# Nanobody changes against an IDEAL domain-containing protein

The target is an IDEAL domain-containing protein from Bacillaceae.

Target sequence: MDLIVSSENGIKVECLEYGYKKENLVSHSKTLQCGDVLTVSNKGKYVVGVGWFVLISVNKKIKDYMWTKELEEAIHSNKTMPIIDCMLDYFNVSFQLDRALESRNKQLFLSLSEKKTKLSFLYNRISGKLPVGL

Starting nanobody, numbered sequentially along the chain: QVQLQESGGGLVQAGGSLRLSCAASGSIRRLILVTWYRQAPGKQREWVATMILSVFKSYASSVEGRFTLSRDNAKNTVYLQMNSLKPEDTAVYYCNLDYLGKNYWGQGTQVTVSS

Here is the predicted structure of the unmutated complex.
Amino acid sequence: MDLIVSSENGIKVECLEYGYKKENLVSHSKTLQCGDVLTVSNKGKYVVGVGWFVLISVNKKIKDYMWTKELEEAIHSNKTMPIIDCMLDYFNVSFQLDRALESRNKQLFLSLSEKKTKLSFLYNRISGKLPVGL
Amino acid sequence: QVQLQESGGGLVQAGGSLRLSCAASGSIRRLILVTWYRQAPGKQREWVATMILSVFKSYASSVEGRFTLSRDNAKNTVYLQMNSLKPEDTAVYYCNLDYLGKNYWGQGTQVTVSS
């Protein structure tokens, strides 16, 4: 699953250096920027008293074991999203813009235009990664 | 309000298969961190398997190779496919969802494996 950071201020996540329980955990904080593409892998580590860390690639280069609690919070607060959802939002907003223009709804058109500007930035970061036929 | 419903339990002969379901309803749109536990009569609840973001999957050593996690995004449901069942797999199976730092539990589904 590929995610994209959609928050303009980015997100901050704890990354595991080493340790297998809370008492010997060594970690560092990492800031992920708006437009960063995160690739979730099938590799993880459980830290007793803390929870799961999953190996995540940032822009297909840097890999870190990221704390899943913070990733979950970011997804549920709409600070990150699956790239498929981002692509669907982009196309849906594009459709709604056409509808707002046809209905001459100026207030709706302006709000959708602002939303599409951000979605276009994110779309350009993930273009060519979306599987055909989803 | 978050609600979880396990299903798919039942009576099966040793060597058989069952597929358990954990369906989320209410305000949940994504099942990010889902864990299966089981509890046999007179024993403590034990961890069985964990799925994170549909990609990361981890299993207890007692079930690895026999149990498989999967999900259906359209149904907002996580599955536990249980193959090669043994009498020691007999238990009530519970799904747990960690959602925004809170743990939600289903009521459980009984799995009984006869010899």
């Amino acid at each position: 699953m590929d995610l994209i950071v959609s928050s303009e201020n980015g997100i901050k996540v704890e990354c595991l250096e080493y340790g297998y329980k809370k008492e010997n955990l060594v970690s560092h904080s990492k800031t992920l920027q708006c437009g960063d593409v995160l690739t979730v892998s099938n590799k993880g580590k459980y830290v007793v008293g803390v929870g799961w860390f999953v190996l995540i690639s940032v822009n297909k280069k840097i890999k870190d074991y990221m704390w899943t609690k913070e990733l979950e919070e970011a997804i549920h607060s709409n600070k990150t999203m699956p790239i498929i959802d981002c692509m669907l939002d982009y196309f849906n907003v594009s459709f709604q813009l056409d509808r707002a223009l046809e209905s001459r709804n100026k207030q709706l058109f302006l709000s959708l235009s602002e939303k599409k500007t951000k979605l276009s930035f994110l779309y350009n970061r993930i273009s060519g990664k979306l599987p055909v036929g989803l | 309000q978050v609600q979880l419903q396990e299903s798919g339990g039942g009576l099966v002969q040793a060597g058989g298969s069952l597929r358990l379901s954990c369906a989320a309803s209410g305000s949940i749109r994504r099942l990010i961190l889902v864990t299966w536990y089981r509890q046999a009569p007179g024993k403590q609840r034990e961890w069985v398997a964990t799925m994170i973001l549909s990609v990361f999957k981890s299993y207890a050593s007692s079930v690895e190779g026999r149990f498989t996690l999967s999900r259906d995004n359209a149904k907002n449901t996580v599955y536990l496919q249980m193959n090669s069942l043994k009498p020691e797999d007999t238990a009530v199976y519970y799904c747990n969802l960690d959602y925004l730092g809170k743990n939600y539990w289903g009521q459980g589904t009984q799995v009984t494996v006869s010899s």

All structures here are computer models, and the binding outcomes are predicted from them rather than measured.

## Leucine in place of Phe56

Leucine in place of the binder's Phe56 is predicted to impair binding. In the parent, the best design so far, this CDR2 ring lies against the target's Asn42, Lys43, Gly44, Trp52 and Val54. The variant cannot be placed reliably, so its contacts are unknown, but leucine probably covers this patch less well.

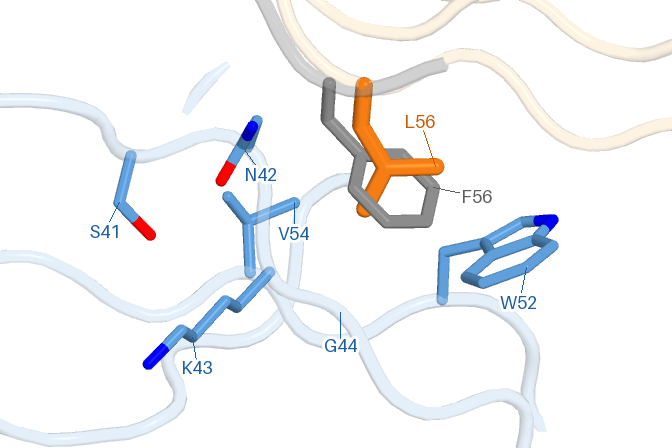
Leucine (orange) replaces Phe56 (gray) near target residues (blue) including Asn42, Trp52 and Val54. These views use one predicted model apiece and draw its polar contacts as dashes; only those that persist from model to model count as bonds in the text.

## Glutamate in place of Ile52

Glutamate at binder position 52, in CDR2, is predicted to impair binding greatly. The parent's isoleucine nestles against the target's Trp52, Val54 and Thr68. No dependable arrangement emerges for the variant; burying a charge on this largely nonpolar surface is likely costly.

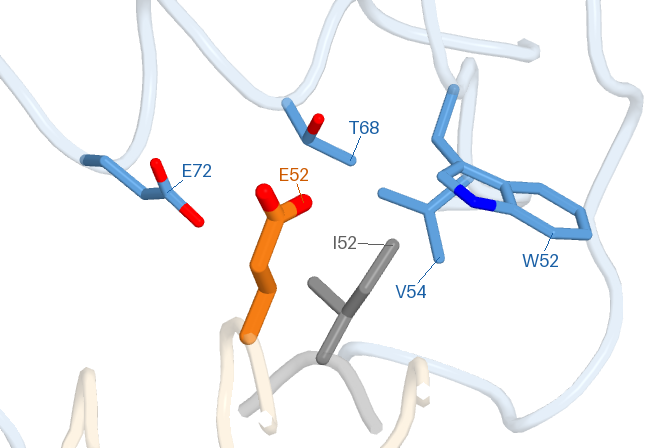
Glutamate replaces Ile52 beside target Trp52, Val54, Thr68 and Glu72.

## Asparagine in place of Leu100

Swapping Leu100 in CDR3 for asparagine leaves predicted binding about the same. Leucine rests on the target's His76 and hydrogen-bonds through its backbone to Glu72, whereas asparagine only grazes Glu72 and Glu73. Binder Val55 also loses touch with target Asn42. These contacts appear to matter little here, and the parent stays.

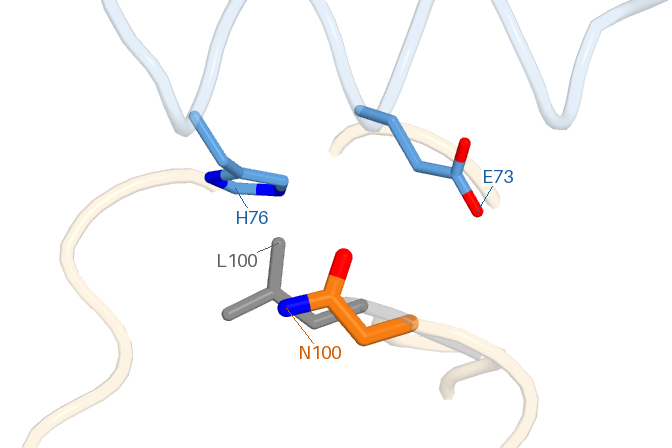
Asparagine replaces Leu100 near target Glu73 and His76.

## Lysine in place of Tyr99

With lysine replacing Tyr99 in CDR3, predicted binding is essentially unchanged. Both side chains lean on the target's His76, and binder Leu100 gains a contact with target Glu72. An aromatic ring seems unnecessary here, but lysine offers no clear advantage, so tyrosine remains.

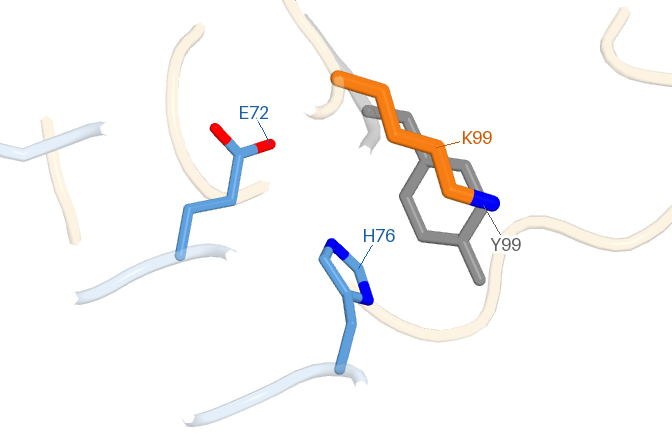
Lysine replaces Tyr99 near target Glu72 and His76.

## Glycine in place of Val55

Changing Val55 in CDR2 to glycine is predicted to impair binding. Valine touches the target's Met1, Val40, Ser41 and Asn42. The variant's position is uncertain, but glycine has no side chain to offer these residues and may also loosen the loop.

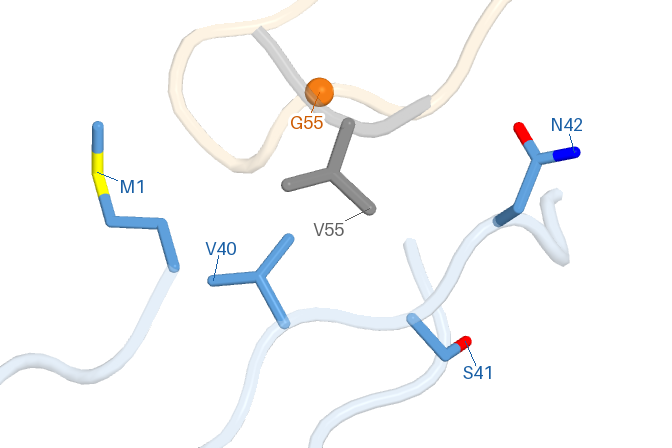
The Gly55 variant is overlaid on the parent's pose, with target Met1, Val40, Ser41 and Asn42.

## Glutamine in place of Phe56

Glutamine instead of Phe56 is predicted to impair binding severely, and the modelling settles on no trustworthy complex. Leucine at least keeps a nonpolar side chain for the target's Trp52 and Val54. Glutamine gives up both the ring and that hydrophobic character, which may explain its larger penalty.

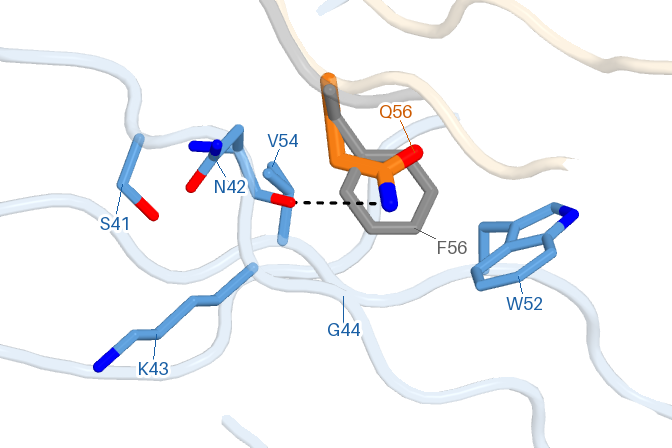
Glutamine replaces Phe56 near target Asn42, Lys43, Gly44, Trp52 and Val54.

## Leucine in place of Ile32

Leucine in place of Ile32 in CDR1 is predicted to improve binding, and this variant becomes the parent. Isoleucine lies along a target helix at Glu72, Ile75 and His76, while leucine merely brushes Glu72. Binder Val55 also loses its contact with target Asn42. The contacts do not explain the gain.

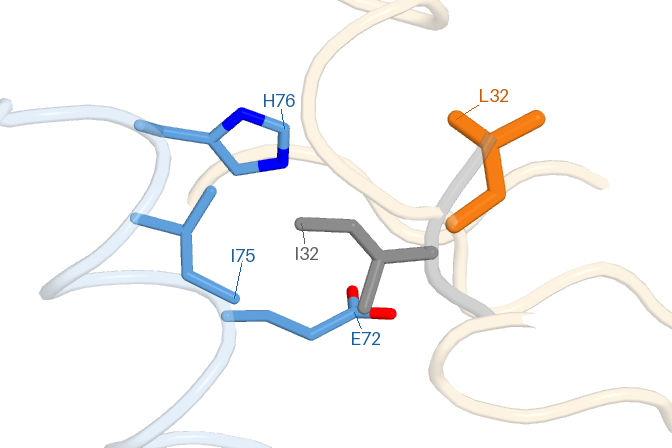
Leucine replaces Ile32 beside target Glu72, Ile75 and His76.

## Lysine in place of Leu100

Replacing Leu100 with lysine is predicted to improve binding, and the change is carried forward. Lysine keeps the contact with the target's His76 and adds a backbone hydrogen bond to Glu72, which the current parent lacks. Binder Leu33 now reaches target Thr68 and Lys69, and binder Asp98 forms a salt bridge with Lys69. A positive charge plausibly suits this glutamate-bearing helix in a way that neutral asparagine does not.

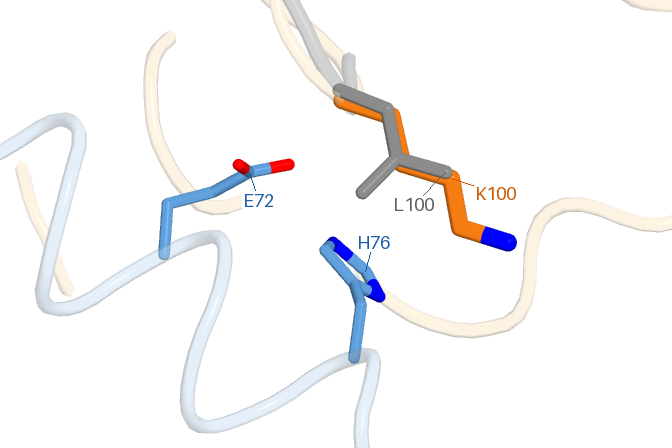
Lysine replaces Leu100 beside target Glu72 and His76.

## Serine in place of Lys57

Serine at position 57 in CDR2 is predicted to impair binding sharply. The parent's Lys57 hydrogen-bonds through its backbone to the target's Asn42; serine makes no lasting contact. Binder Leu33 also leaves target Thr68 and Lys69, Lys100 loses its hydrogen bond to Glu72, and Asp98 sits close to that similarly charged glutamate. Since serine has the same backbone atoms, the effect is probably indirect, perhaps a shift in how the nanobody sits.

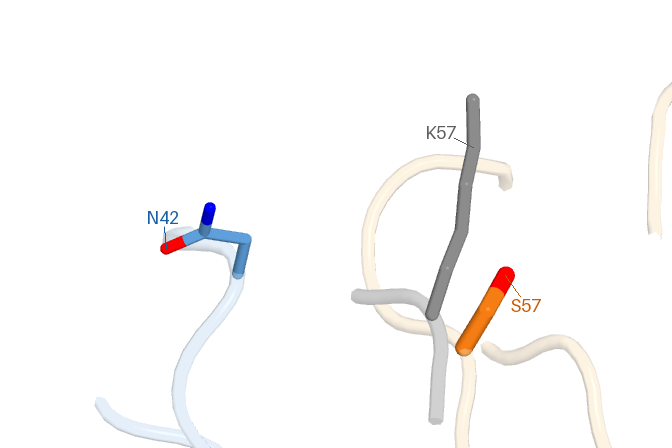
Serine replaces Lys57 near target Asn42.

## Threonine in place of Val55

Threonine instead of Val55 is predicted to impair binding greatly, despite their similar shapes. Threonine still touches the target's Val40 and Ser41, and trades packing against Met1 for a hydrogen bond to its backbone. Meanwhile binder Leu33 loses target Thr68, Lys69 and Glu72. Together with glycine, this suggests a need for nonpolar bulk that a new hydrogen bond cannot replace.

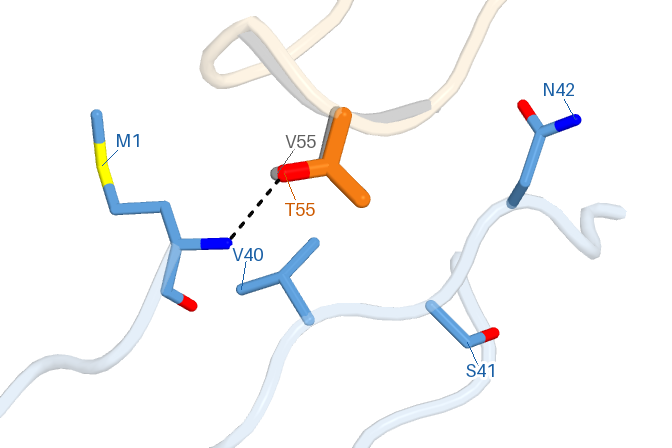
Threonine replaces Val55 among target Met1, Val40, Ser41 and Asn42.

## Isoleucine in place of Leu53

Exchanging Leu53 in CDR2 for isoleucine is predicted to impair binding severely. Leucine reaches the target's Val40 and Leu71, while the variant yields no reliable binding geometry. The two residues are equally large and both hydrophobic, so shape is the likely cause: isoleucine branches closer to the backbone.

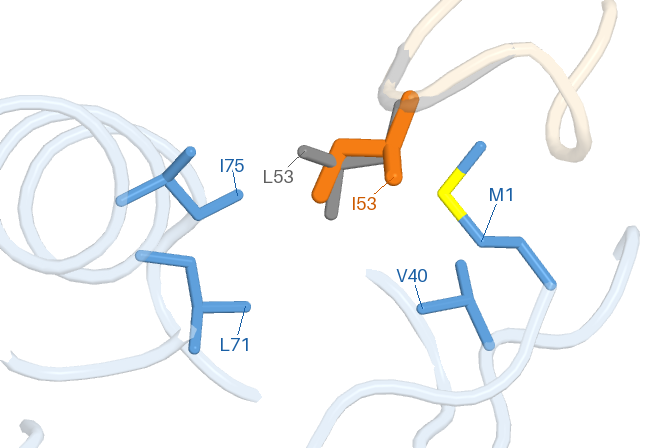
Isoleucine replaces Leu53 near target Met1, Val40, Leu71 and Ile75.

## Serine in place of Asp98

Serine in place of Asp98 in CDR3 is predicted to impair binding. The salt bridge to the target's Lys69 disappears, leaving only a glancing contact with Glu72, and binder Leu33 loses target Thr68 and Lys69. The charge pair probably helps hold the nanobody against this helix.

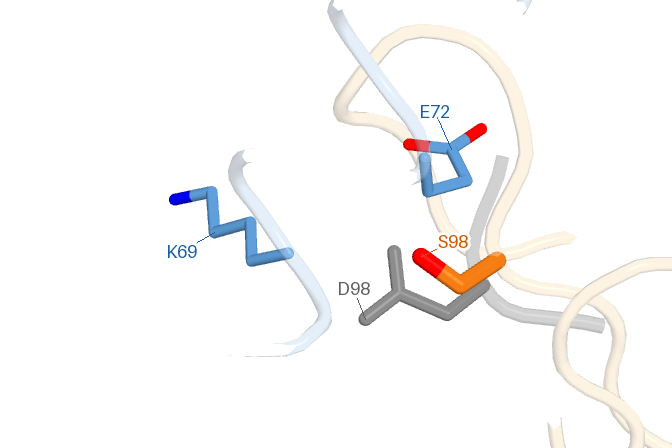
Serine replaces Asp98 near target Lys69 and Glu72.

## Proline in place of Phe56

With proline replacing Phe56, the variant is predicted to impair binding heavily and cannot be positioned with confidence. Proline is probably too compact to span the target surface from Asn42 to Trp52 and Val54, and its constrained backbone may distort CDR2.

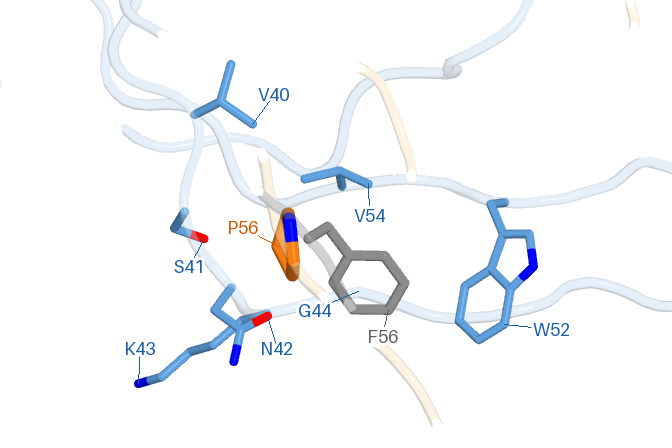
The Pro56 variant is overlaid on the parent's pose, with target residues including Asn42, Trp52 and Val54.

## Phenylalanine in place of Leu53

Phenylalanine at position 53 is predicted to improve binding, giving a new parent. The ring keeps leucine's contacts with the target's Val40 and Leu71 and extends to Thr68, Glu72 and Ile75, although binder Leu33 loses target Lys69. It appears to fill more of the hydrophobic space between strand and helix. Like leucine, and unlike isoleucine, it is unbranched at its first side-chain carbon.

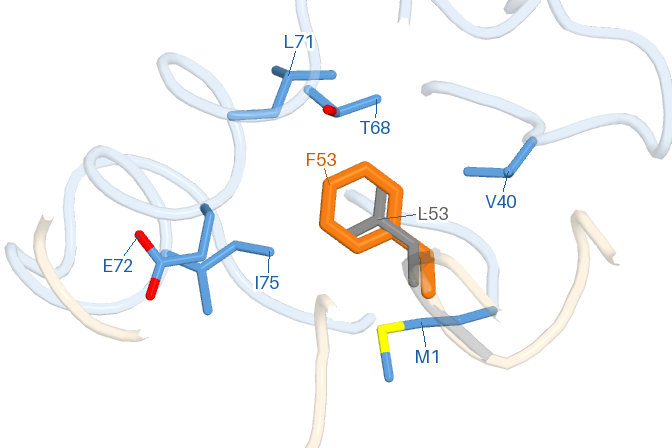
Phenylalanine replaces Leu53 among target Val40, Thr68, Leu71, Glu72 and Ile75.

## Tyrosine in place of Ile52

Tyrosine instead of the binder's Ile52 is predicted to impair binding greatly, with no credible placement for the variant. The space that isoleucine occupies against the target's Trp52, Val54 and Thr68 may be too tight for a ring and its hydroxyl. What suits position 53 need not suit its neighbor.

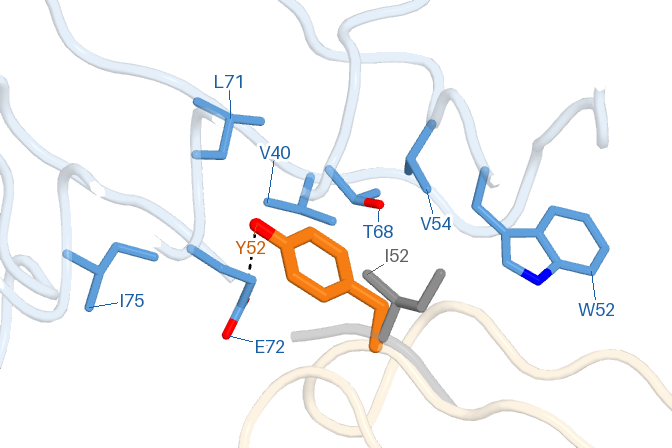
Tyrosine replaces Ile52 near target residues including Trp52, Val54 and Thr68.

## Isoleucine in place of Leu33

Changing Leu33 in CDR1 to isoleucine makes little difference to predicted binding. Isoleucine retains the contact with the target's Glu72 and adds Thr68. Either branching pattern seems to fit, and the parent keeps leucine.

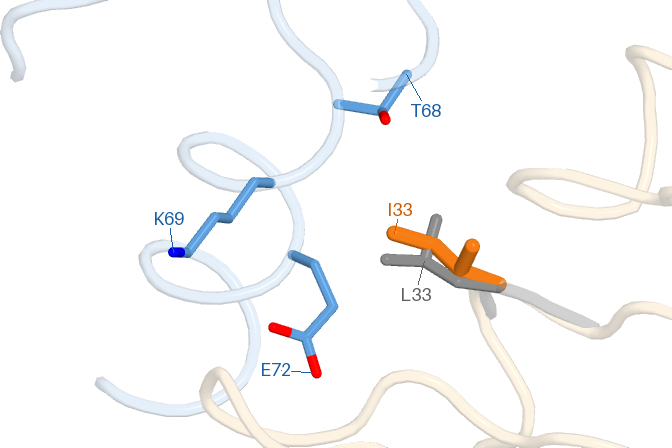
Isoleucine replaces Leu33 near target Thr68, Lys69 and Glu72.

## Leucine in place of Phe56, in the Phe53 parent

In this parent too, leucine in place of Phe56 is predicted to impair binding. This time its contacts can be read, and it touches the same target residues as the ring. Binder Phe53 gains target Val54 and Val55 gains Asn42, while binder Leu32 loses target Met1 and Ile52 loses Val54. Reaching the same residues with a smaller side chain probably gives a looser fit.

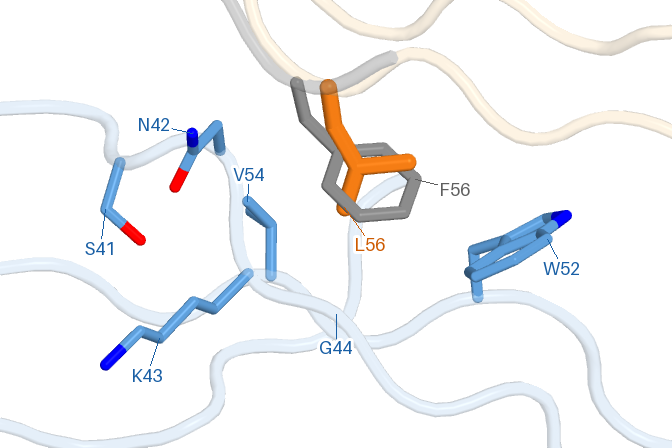
Leucine replaces Phe56 in the Phe53 parent, near target Asn42, Lys43, Gly44, Trp52 and Val54.

## Alanine in place of Ile52

Trimming the binder's Ile52 to alanine is predicted to impair binding severely, and the complex is again poorly defined. A lone methyl group would likely leave a gap against the target's Trp52, Val54 and Thr68. With glutamate and tyrosine, this points to a site sensitive to both size and polarity.

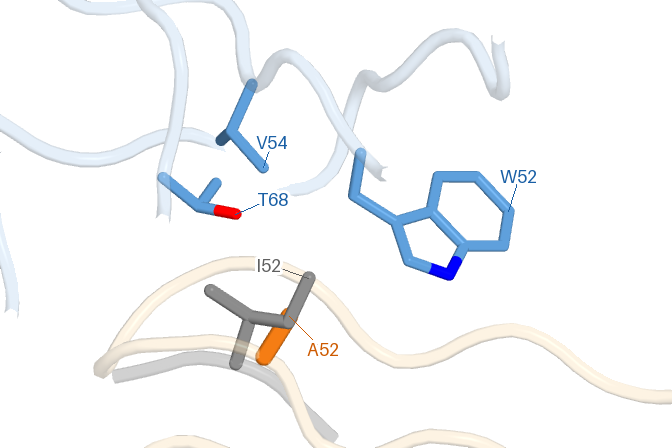
The Ala52 variant is overlaid on the parent's pose, with target Trp52, Val54 and Thr68.

## The resulting design

The best design carries leucine in place of Ile32, phenylalanine in place of Leu53 and lysine in place of Leu100. It is predicted to bind far better than the starting nanobody, through a confidently modelled interface. Here binder Leu32 does lie against target Met1, Glu72, Ile75 and His76.

Final sequence: QVQLQESGGGLVQAGGSLRLSCAASGSIRRLLLVTWYRQAPGKQREWVATMIFSVFKSYASSVEGRFTLSRDNAKNTVYLQMNSLKPEDTAVYYCNLDYKGKNYWGQGTQVTVSS

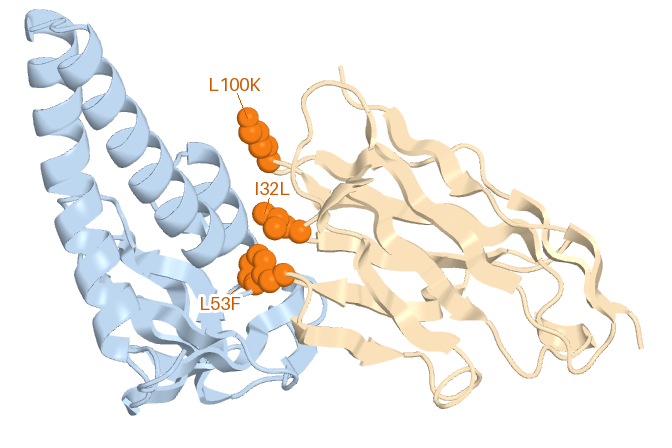
The final complex shows the target in pale blue, the binder in pale orange and the changed side chains as orange spheres.

## What this target wants from a binder

The predictions favor a closely fitted hydrophobic CDR2. That means isoleucine at binder position 52 against target Trp52, Val54 and Thr68, phenylalanine at 53 between Val40 and the helix, valine at 55 beside Met1 and Val40, and phenylalanine at 56 across Asn42 to Gly44, Trp52 and Val54. They also favor keeping Lys57.

Along the target's helix, they favor binder Leu32, an aspartate at 98 to pair with Lys69, and a lysine at 100 near Glu72 and His76. Positions 33 and 99 each tolerate the one alternative tried. Binder Arg30 forms a salt bridge with target Asp85, and Thr50 and Ser58 touch target Trp52, but their importance is untested.

The changes to avoid, by these predictions, are polar or smaller side chains at 52, 55 and 56, tyrosine at 52, isoleucine at 53, and serine at 57 or 98.